Reading a Nanobody Interface on an NTF2-Fold Immunity Protein

The target is an NTF2-fold immunity protein from Weeksellaceae, part of a polymorphic toxin system, in which immunity proteins protect a cell from its own kind's toxin. The sequence used may be one domain of the protein.

Target sequence: MKKVIQIFILLFFTNTFCQTKSPELARARKFVEISLNNETLHNVIVKKTRNHLFDKRTIIGIAESALFQIYGKANIIKQKPYKTYRVNNFWLIEGSQKKNEIGGVFQIIIDDRTGEIKRMTHGK

The site combines a helical stretch from Arg57 to Tyr71, the loop residues Lys48 to Asp55, the loop from Arg113 to Ile117, and the strand from Lys118 to Thr121. Its chemistry is mixed: greasy residues such as Ile62, Ile70 and Met120 lie among polar ones such as Ser65 and Gln69 and charged ones such as Glu116 and Arg119.

The binder is a nanobody, a single antibody domain that makes contact largely through three loops, CDR1, CDR2 and CDR3. Residues are numbered sequentially along each chain. Every structure and every effect on binding described here is a model's reasonable guess, not a laboratory measurement.

Starting nanobody: QVQLVETGGGLVQAGGSLRLSCAASGRTFSNVIMAWFRQAPGTEREFVALINSDGDAYYADSVKGRFVISRDNDKNMAYLQMNSLKSEDTAIYYCGAGYFVIISPGHVYRGRFYWGQGTQVTVSS

Co-folded model of the target and the binder:
Amino acid sequence: MKKVIQIFILLFFTNTFCQTKSPELARARKFVEISLNNETLHNVIVKKTRNHLFDKRTIIGIAESALFQIYGKANIIKQKPYKTYRVNNFWLIEGSQKKNEIGGVFQIIIDDRTGEIKRMTHGK
Amino acid sequence: QVQLVETGGGLVQAGGSLRLSCAASGRTFSNVIMAWFRQAPGTEREFVALINSDGDAYYADSVKGRFVISRDNDKNMAYLQMNSLKSEDTAIYYCGAGYFVIISPGHVYRGRFYWGQGTQVTVSS
């Protein structure tokens, strides 16, 4: 009985620690879930795309291409290093705020199955 | 809405070249991201190339050095020059265009990506 109880406690402990997600990942998942919308079909139906059309470098390139147009290249580059999260079939990329800098940071959500930008925002 | 039409696909021998064109209509494209994707039978769709409005280009590793993306904003056209083609480049090639809309005050944007119906590229050995 004691040996079995210790095994259960250890399994629960390790399972709990392995499944405990960082507050940043939990926040990222919630933000992505709130931001998601269904879109009507466009000219191409992309079905059964499972995962990962883009590596991290390419997804950052897509993000920058959109962010530079709207928020200015210098403003976005100063927010490096970017924070990048994988949430299901989506990428969340955020800017970093450095000490002694004013203004907010960008946030962008990209669908990894299509390359579509689902949301793009920038704090003040 | 936006319509995208790909042209320039066809049959070509390995080592050959093709130039794909993407004509976009319905909106001005001065601030649009243009991209090419491809999908072979039995595979997932794959990113090929992307070009922003400033002309900065990004490529998948599998095509880097062989493919060149370009755009002509005055004609609302994007192009994919494909050189040194290999049998593994055989696929349907889709053009994509990305737009941004303001969702709310305070700089919240939503992007929309439109896709063409694709053009077949077949590389024979």

This starting design, the first current lead, had no binding pose that the model could place with confidence. Each round altered the current lead, and a mutated version replaced it only if predicted to bind better.

Quick pass on G111R: it seemed to hurt binding, by prediction. Position 111 is in CDR3, and the mutation replaced the smallest residue with a long, positively charged one. Neither version had a reliably placed pose, so the contacts cannot explain the result. The starting design remained the current lead.

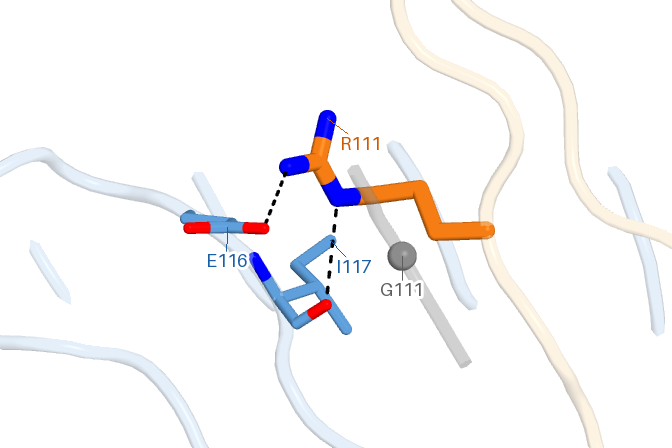
Close-up of G111R, with the old side chain in gray, the new one in orange, and target residues Glu116 and Ile117 in blue. In every panel, a dashed line is a polar contact in that particular model; a bond that most other predictions lack is treated as absent in the text.

G98M vs. the current lead: far stronger, as predicted. This CDR3 position gained a long, flexible, greasy side chain where glycine had none. The pose was now confident, and Met98 lay against the target's Ile117. A likely reason is that two hydrophobic side chains could shelter each other from water. G98M was carried forward as the current lead.

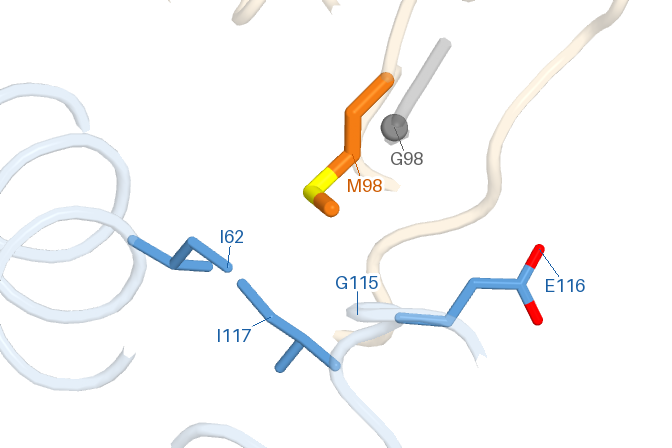
Close-up of G98M beside target residues Ile62, Gly115, Glu116 and Ile117.

Tried H107G; binding held about steady, per the model. In the current lead, the backbone of His107, in CDR3, hydrogen-bonded to the target's Tyr71. Gly107 kept only slight contact with Tyr71 and Met120. Elsewhere, binder Met98 also reached Glu116 and binder Phe100 reached Ile117, which may have offset the loss. The current lead was unchanged.

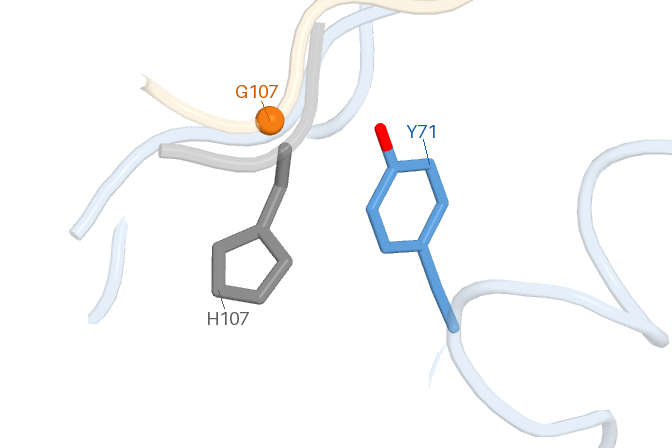
Close-up of H107G beside target residue Tyr71.

Predicted affinity after N31L, I33S, I103R and V108N stood below that of the current lead. In CDR1, Leu31 kept the backbone hydrogen bond to the target's Gln69, but Ser33 lost the contact Ile33 had made with Ser65. In CDR3, Arg103 only grazed Glu39, and Asn108 touched Thr121 where Val108 had touched Arg119. Binder Asn52 also lost its hydrogen bond to Ser65, and binder Arg110 now sat near Lys118, a charge of the same sign. The smaller, more polar Ser33 may have contributed, but four simultaneous mutations cannot be separated. The current lead stayed in place.

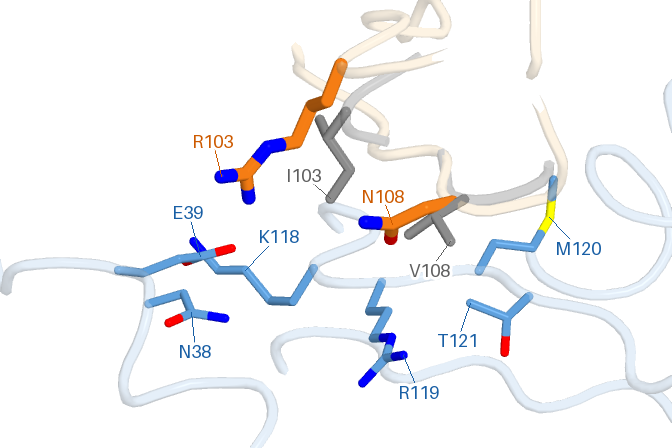
Close-up of V108N and I103R beside target residues Asn38, Glu39, Lys118, Arg119, Met120 and Thr121.

If Y58N is applied to the binder, binding will go down, by prediction. Tyr58, in CDR2, rested against the target's Thr58 and Gly61. Asn58 kept Gly61 and gained a hydrogen bond to Ser65, while neighboring binder residues rearranged their own hydrogen bonds around Ser65 and Gln69. The likeliest cost was the broad aromatic surface, which the new polar contacts apparently did not repay. Tyr58 was retained in the current lead.

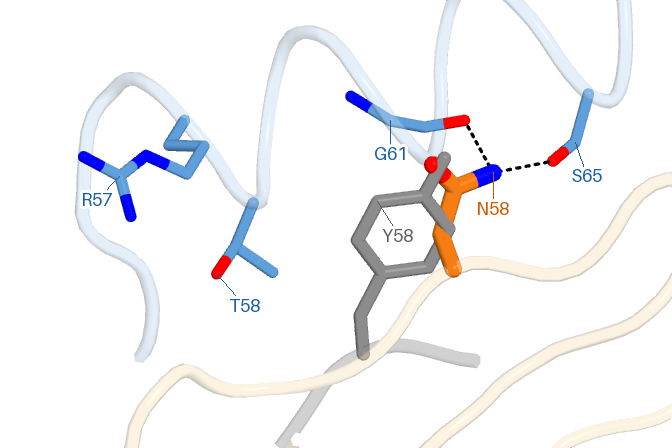
Close-up of Y58N beside target residues Arg57, Thr58, Gly61 and Ser65.

Quick pass on N31L, V32F, S53L and Y109D: together they seemed to hurt binding badly, by prediction. Tyr109, in CDR3, had covered the target's Ile70 and Met120 and paired backbone to backbone with Met120; Asp109 held no steady contact. In CDR1, Leu31 made only faint contact with Gln69 and Phe32 made none that lasted, although Leu53 in CDR2 did settle against Gln69. The whole pose shifted, and the hydrogen bonds from binder Asn52 to Ser65 and from the backbone of His107 to Tyr71 disappeared. A negative charge is a poor substitute for an aromatic ring beside greasy residues, which may explain part of the drop. The current lead was not replaced.

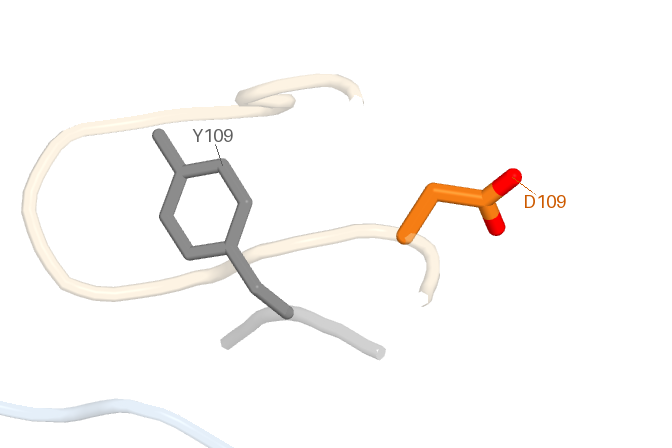
Close-up of Y109D, with the old binder laid onto the new pose and no target residue near enough to be drawn.

I33T, S53N, R110Q and F113S vs. the current lead: far weaker, as predicted. Thr33 had only marginal contact with Ser65 and Gln69, and Asn53 touched Gln69 as lightly as Ser53 had. In CDR3, Gln110 kept the hydrogen bond to the backbone of Lys118 but lost the side-chain packing there. Ser113 kept its backbone hydrogen bond to Glu116 and added another, yet lost contact with Gly115. Binder Met98 also came away from Ile117. The loss of greasy surface at positions 33 and 113 is a plausible cause, though the group hides each share. The current lead was kept.

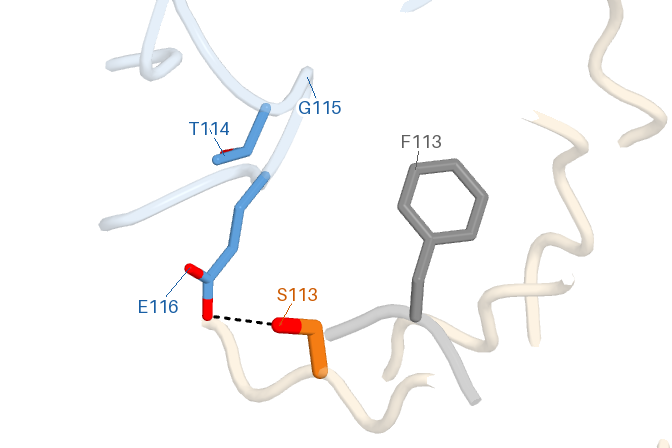
Close-up of F113S beside target residues Thr114, Gly115 and Glu116.

Tried I33V, Y58R, V108S and Y109F; binding dropped, per the model. Phe109 preserved all of Tyr109's listed contacts with Ile70 and Met120. Arg58 exchanged the contacts with Thr58 and Gly61 for a salt bridge with the target's Glu64. Val33 and Ser108 each touched the target only weakly, and binder Arg110 lost its hydrogen bond to the backbone of Lys118. The new salt bridge may not have made up for the thinner packing, but no single mutation can be blamed. The current lead stood.

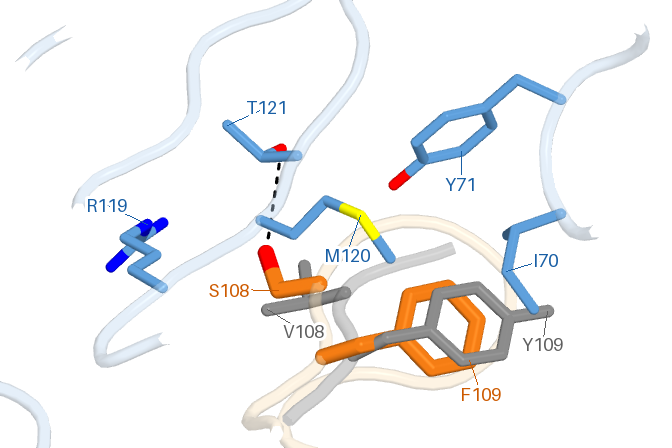
Close-up of Y109F and V108S beside target residues Ile70, Tyr71, Arg119, Met120 and Thr121.

Predicted affinity after I33V, Y58S, F100N and R112H stood far below that of the current lead. Before the change, Ile33 met Ser65, Tyr58 met Thr58 and Gly61, Phe100 in CDR3 met Ala66 and Ile70, and Arg112 brushed Glu116. Afterward the model could not settle on a pose, so there are no new contacts to compare. Placing polar asparagine where Phe100 had faced Ala66 and Ile70 may have mattered, but that remains a guess within a group of four. The current lead held.

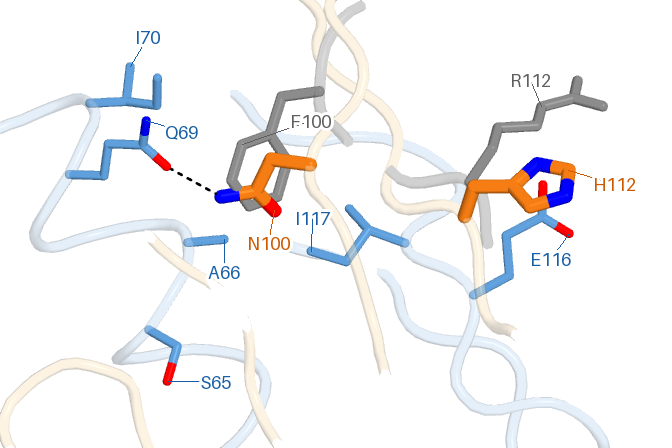
Close-up of F100N and R112H beside target residues Ser65, Ala66, Gln69, Ile70, Glu116 and Ile117.

If N31Y, S53L, Y58Q and G111W are applied to the binder, binding will go down sharply, by prediction. Gly111 had paired backbone to backbone with the target's Ile117; Trp111 instead pressed its side chain against Ile62, Glu116 and Ile117. Tyr31 lost the link to Gln69, Leu53 still made little of it, and Gln58 had only weak contact around Thr58. The pose moved, costing binder Phe47 its contact with Phe54 and binder Leu50 its contact with Ile62. The bulk of tryptophan may have forced the shift, though the other three mutations could share the cause. The current lead did not change.

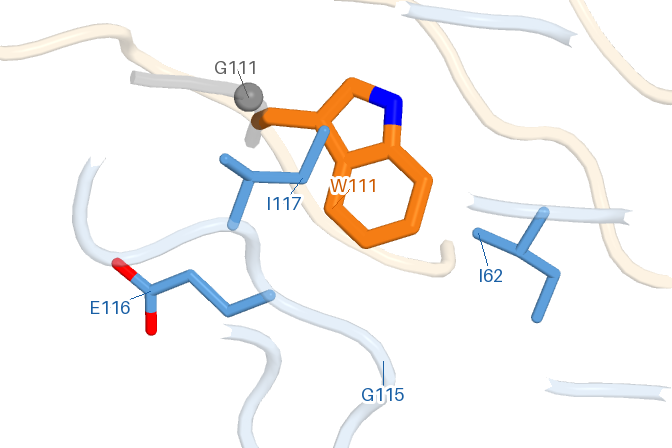
Close-up of G111W beside target residues Ile62, Gly115, Glu116 and Ile117.

Quick pass on I103V: it seemed about binding-neutral, by prediction. Ile103, in CDR3, had only brushed the target's Lys118 and Arg119, and Val103 had no steady contact. Binder Tyr58 and Phe100 picked up Arg57 and Gln69, respectively. A side chain that contributes little probably costs little when trimmed. The current lead remained.

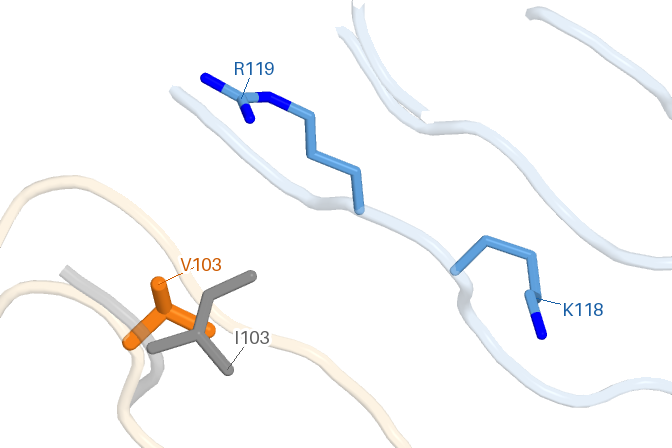
Close-up of I103V beside target residues Lys118 and Arg119.

Y58S vs. the current lead: weaker, as predicted. Ser58 had only a trace of contact with the target's Gly61 and none with Thr58. Binder Ile33 gained Ala66 and binder Asn52 gained Gln69, but Asn52 lost its hydrogen bond to Ser65. As a single mutation, this points to the size and aromatic surface of tyrosine as the likely loss. The current lead kept Tyr58.

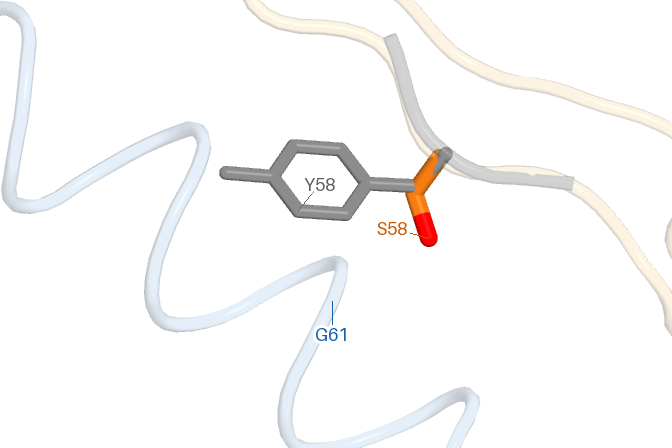
Close-up of Y58S, with the old binder laid onto the new pose, beside target residue Gly61.

Tried R110P; binding dropped, per the model. Arg110, in CDR3, had both packed against the target's Lys118 and hydrogen-bonded to its backbone. Pro110 kept the packing but could not keep the side-chain hydrogen bond. Nearby, the backbone of binder His107 lost Tyr71, binder Tyr109 lost Ile70, and binder Val108 moved from Arg119 to Ile70. Proline's rigidity may have disturbed the loop. The current lead was retained.

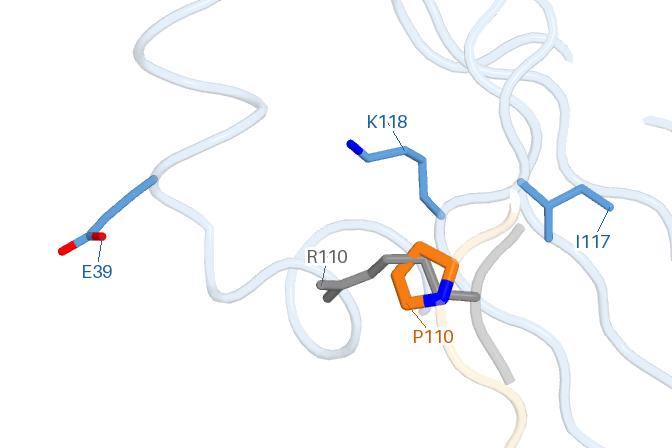
Close-up of R110P beside target residues Glu39, Ile117 and Lys118.

Predicted affinity after I103L stood about level with that of the current lead. Leu103, like valine before it, had no steady contact with the target. Binder Tyr58 gained Arg57 and Phe100 gained Gln69, while Asn52 lost its packing against Ser65. The likely reason is again that position 103 sits at the margin of the interface. The current lead was unchanged.

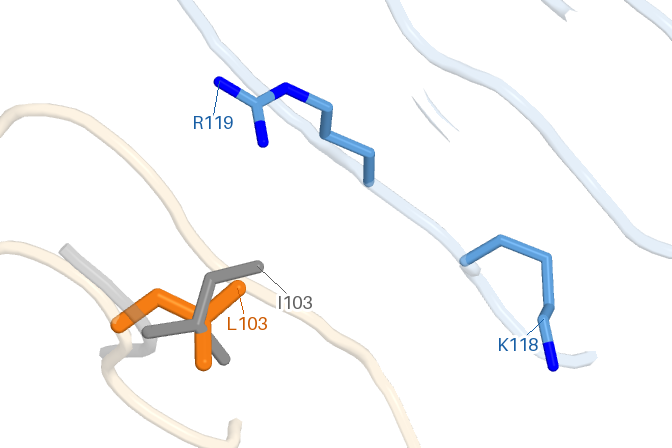
Close-up of I103L beside target residues Lys118 and Arg119.

If L50I, V108T, Y109I and F113I are applied to the binder, binding will go down sharply, by prediction. Much of the contact map survived: Ile50 stayed on Ile62, Thr108 touched Arg119 and Thr121, and Ile109 kept Ile70, Met120 and the backbone pairing. Ile113 held Glu116 but lost Gly115 and the backbone hydrogen bond that Phe113 had made. These modest losses do not fully explain so large a drop. The current lead stayed as it was.

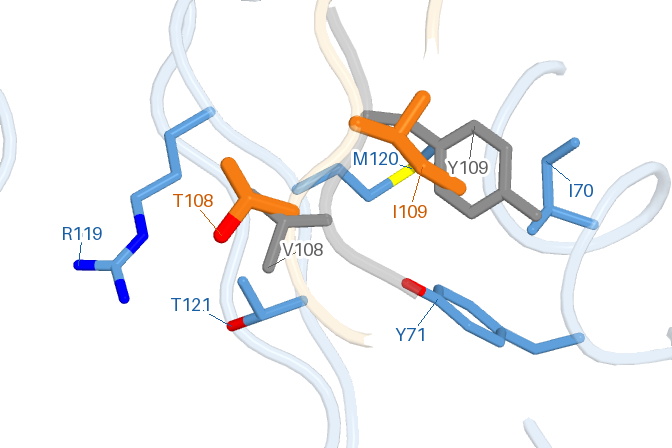
Close-up of Y109I and V108T beside target residues Ile70, Tyr71, Arg119, Met120 and Thr121.

Quick pass on D54F, F100I, H107G and F113I: together they seemed to help binding, by prediction. Asp54, in CDR2, had made no steady contact, whereas Phe54 lay against the target's Phe68 and Gln69. Ile100 kept Phe100's contacts with Ala66 and Ile70. Gly107 gave up the backbone hydrogen bond to Tyr71 for light touches, and Ile113 exchanged Gly115 and its backbone bond for Thr114 while keeping Glu116. Elsewhere, binder Glu44 gained Thr49 and binder Met98 gained Glu116. The new aromatic contact at position 54 is a likely contributor, but the gain belongs to the group. All four mutations were carried forward, alongside G98M, as the current lead.

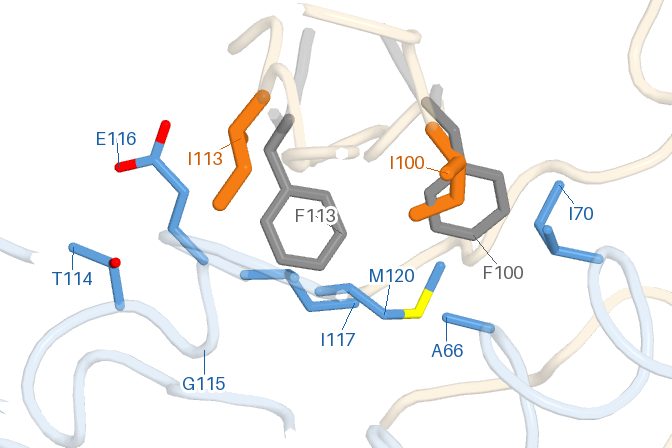
Close-up of F100I and F113I beside target residues Ala66, Ile70, Thr114, Gly115, Glu116, Ile117 and Met120.

S53G, F54Y, I102R and I113P vs. the current lead: about equivalent, as predicted. Gly53 lost Ser53's hydrogen bond to the target's Gln69. Tyr54 stayed on Phe68 but left Gln69, and Pro113 stayed on Glu116 but left Thr114. Position 102, in CDR3, had no steady contact before or after. Keeping an aromatic ring against Phe68 may have helped preserve binding, though effects within the group could also have canceled. The current lead was not replaced.

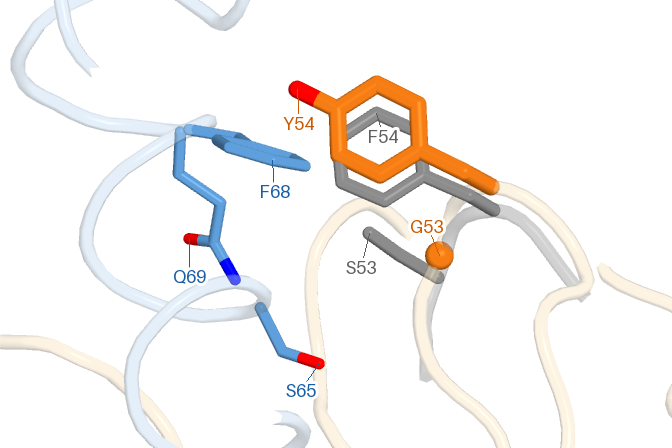
Close-up of F54Y and S53G beside target residues Ser65, Phe68 and Gln69.

Tried Y58S, Y59V, Y109E and I113M; binding dropped sharply, per the model. Ser58 exchanged Tyr58's packing for a hydrogen bond to the target's Thr58, and Val59 lost a faint contact with the same residue. Glu109 kept Ile70, Met120 and the backbone pairing but lost Tyr71. Met113 held Glu116, with an added backbone hydrogen bond, but lost Thr114. A charged side chain among greasy neighbors at position 109 is a plausible burden, as is the loss of Tyr58, but the group does not separate them. The current lead survived unchanged.

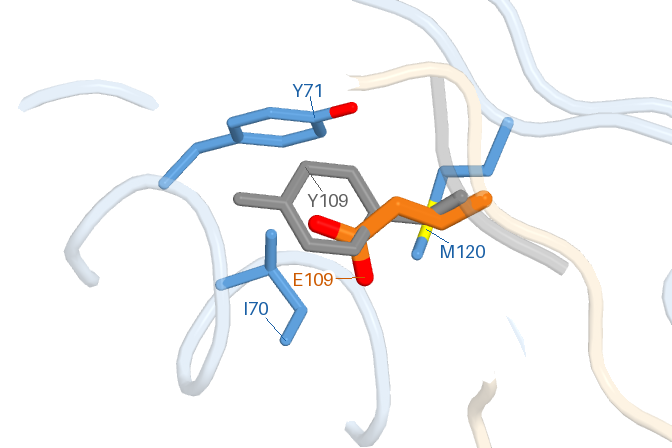
Close-up of Y109E beside target residues Ile70, Tyr71 and Met120.

The best design overall was therefore the one carrying G98M, D54F, F100I, H107G and F113I. It was predicted to bind far better than the starting nanobody, with a confidently modeled interface.

Best nanobody: QVQLVETGGGLVQAGGSLRLSCAASGRTFSNVIMAWFRQAPGTEREFVALINSFGDAYYADSVKGRFVISRDNDKNMAYLQMNSLKSEDTAIYYCGAMYIVIISPGGVYRGRIYWGQGTQVTVSS

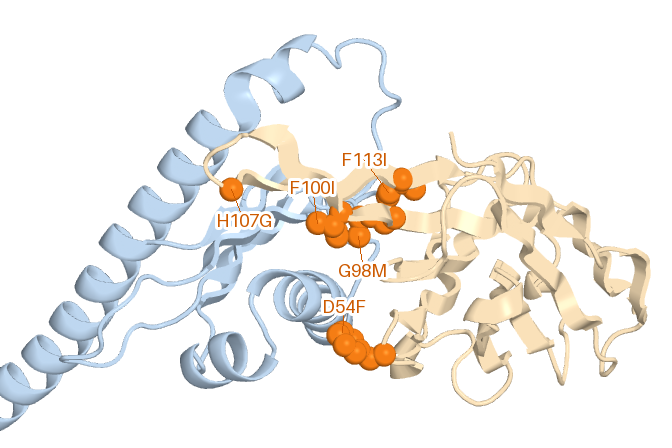
The whole complex, with the target in pale blue, the binder in pale orange, and side chains that differ from the starting design shown as orange spheres.

For this target, the predictions favor a binder that covers the greasy patches and keeps a few well-placed polar links. The clearest single gain came from methionine at position 98, beside Ile117. Tyrosine at 58, against Thr58 and Gly61, is the best-tested preference: asparagine and serine each lowered predicted binding alone, and arginine, glutamine and serine appeared only in groups that lost.

Position 100 calls for a greasy side chain facing Ala66 and Ile70; isoleucine was in the improved group, and asparagine in one that failed. Position 54 appears to suit an aromatic residue against Phe68, though phenylalanine and tyrosine were tried only in groups. At 109, tyrosine remains the safest choice near Ile70 and Met120. Aspartate and glutamate there came with large losses, but phenylalanine and isoleucine also sat in losing groups, so its exact need is unsettled. Isoleucine at 33 is likewise worth keeping, with the same caution.

Arginine at 110 is favored for its link to Lys118, since proline alone was worse. Glycine at 111 is favored too: arginine alone was worse, and tryptophan came with a shifted pose. Position 113 is harder to read, because isoleucine appeared in both a losing group and the improved one. Positions 103 and 107 look more forgiving, as valine or leucine at 103 and glycine at 107 changed little on their own.

What the predictions advise against is trading Tyr58 for a small polar residue, placing charge at 109, or adding bulk at 111. They also caution that a new hydrogen bond or salt bridge does not reliably repay lost packing.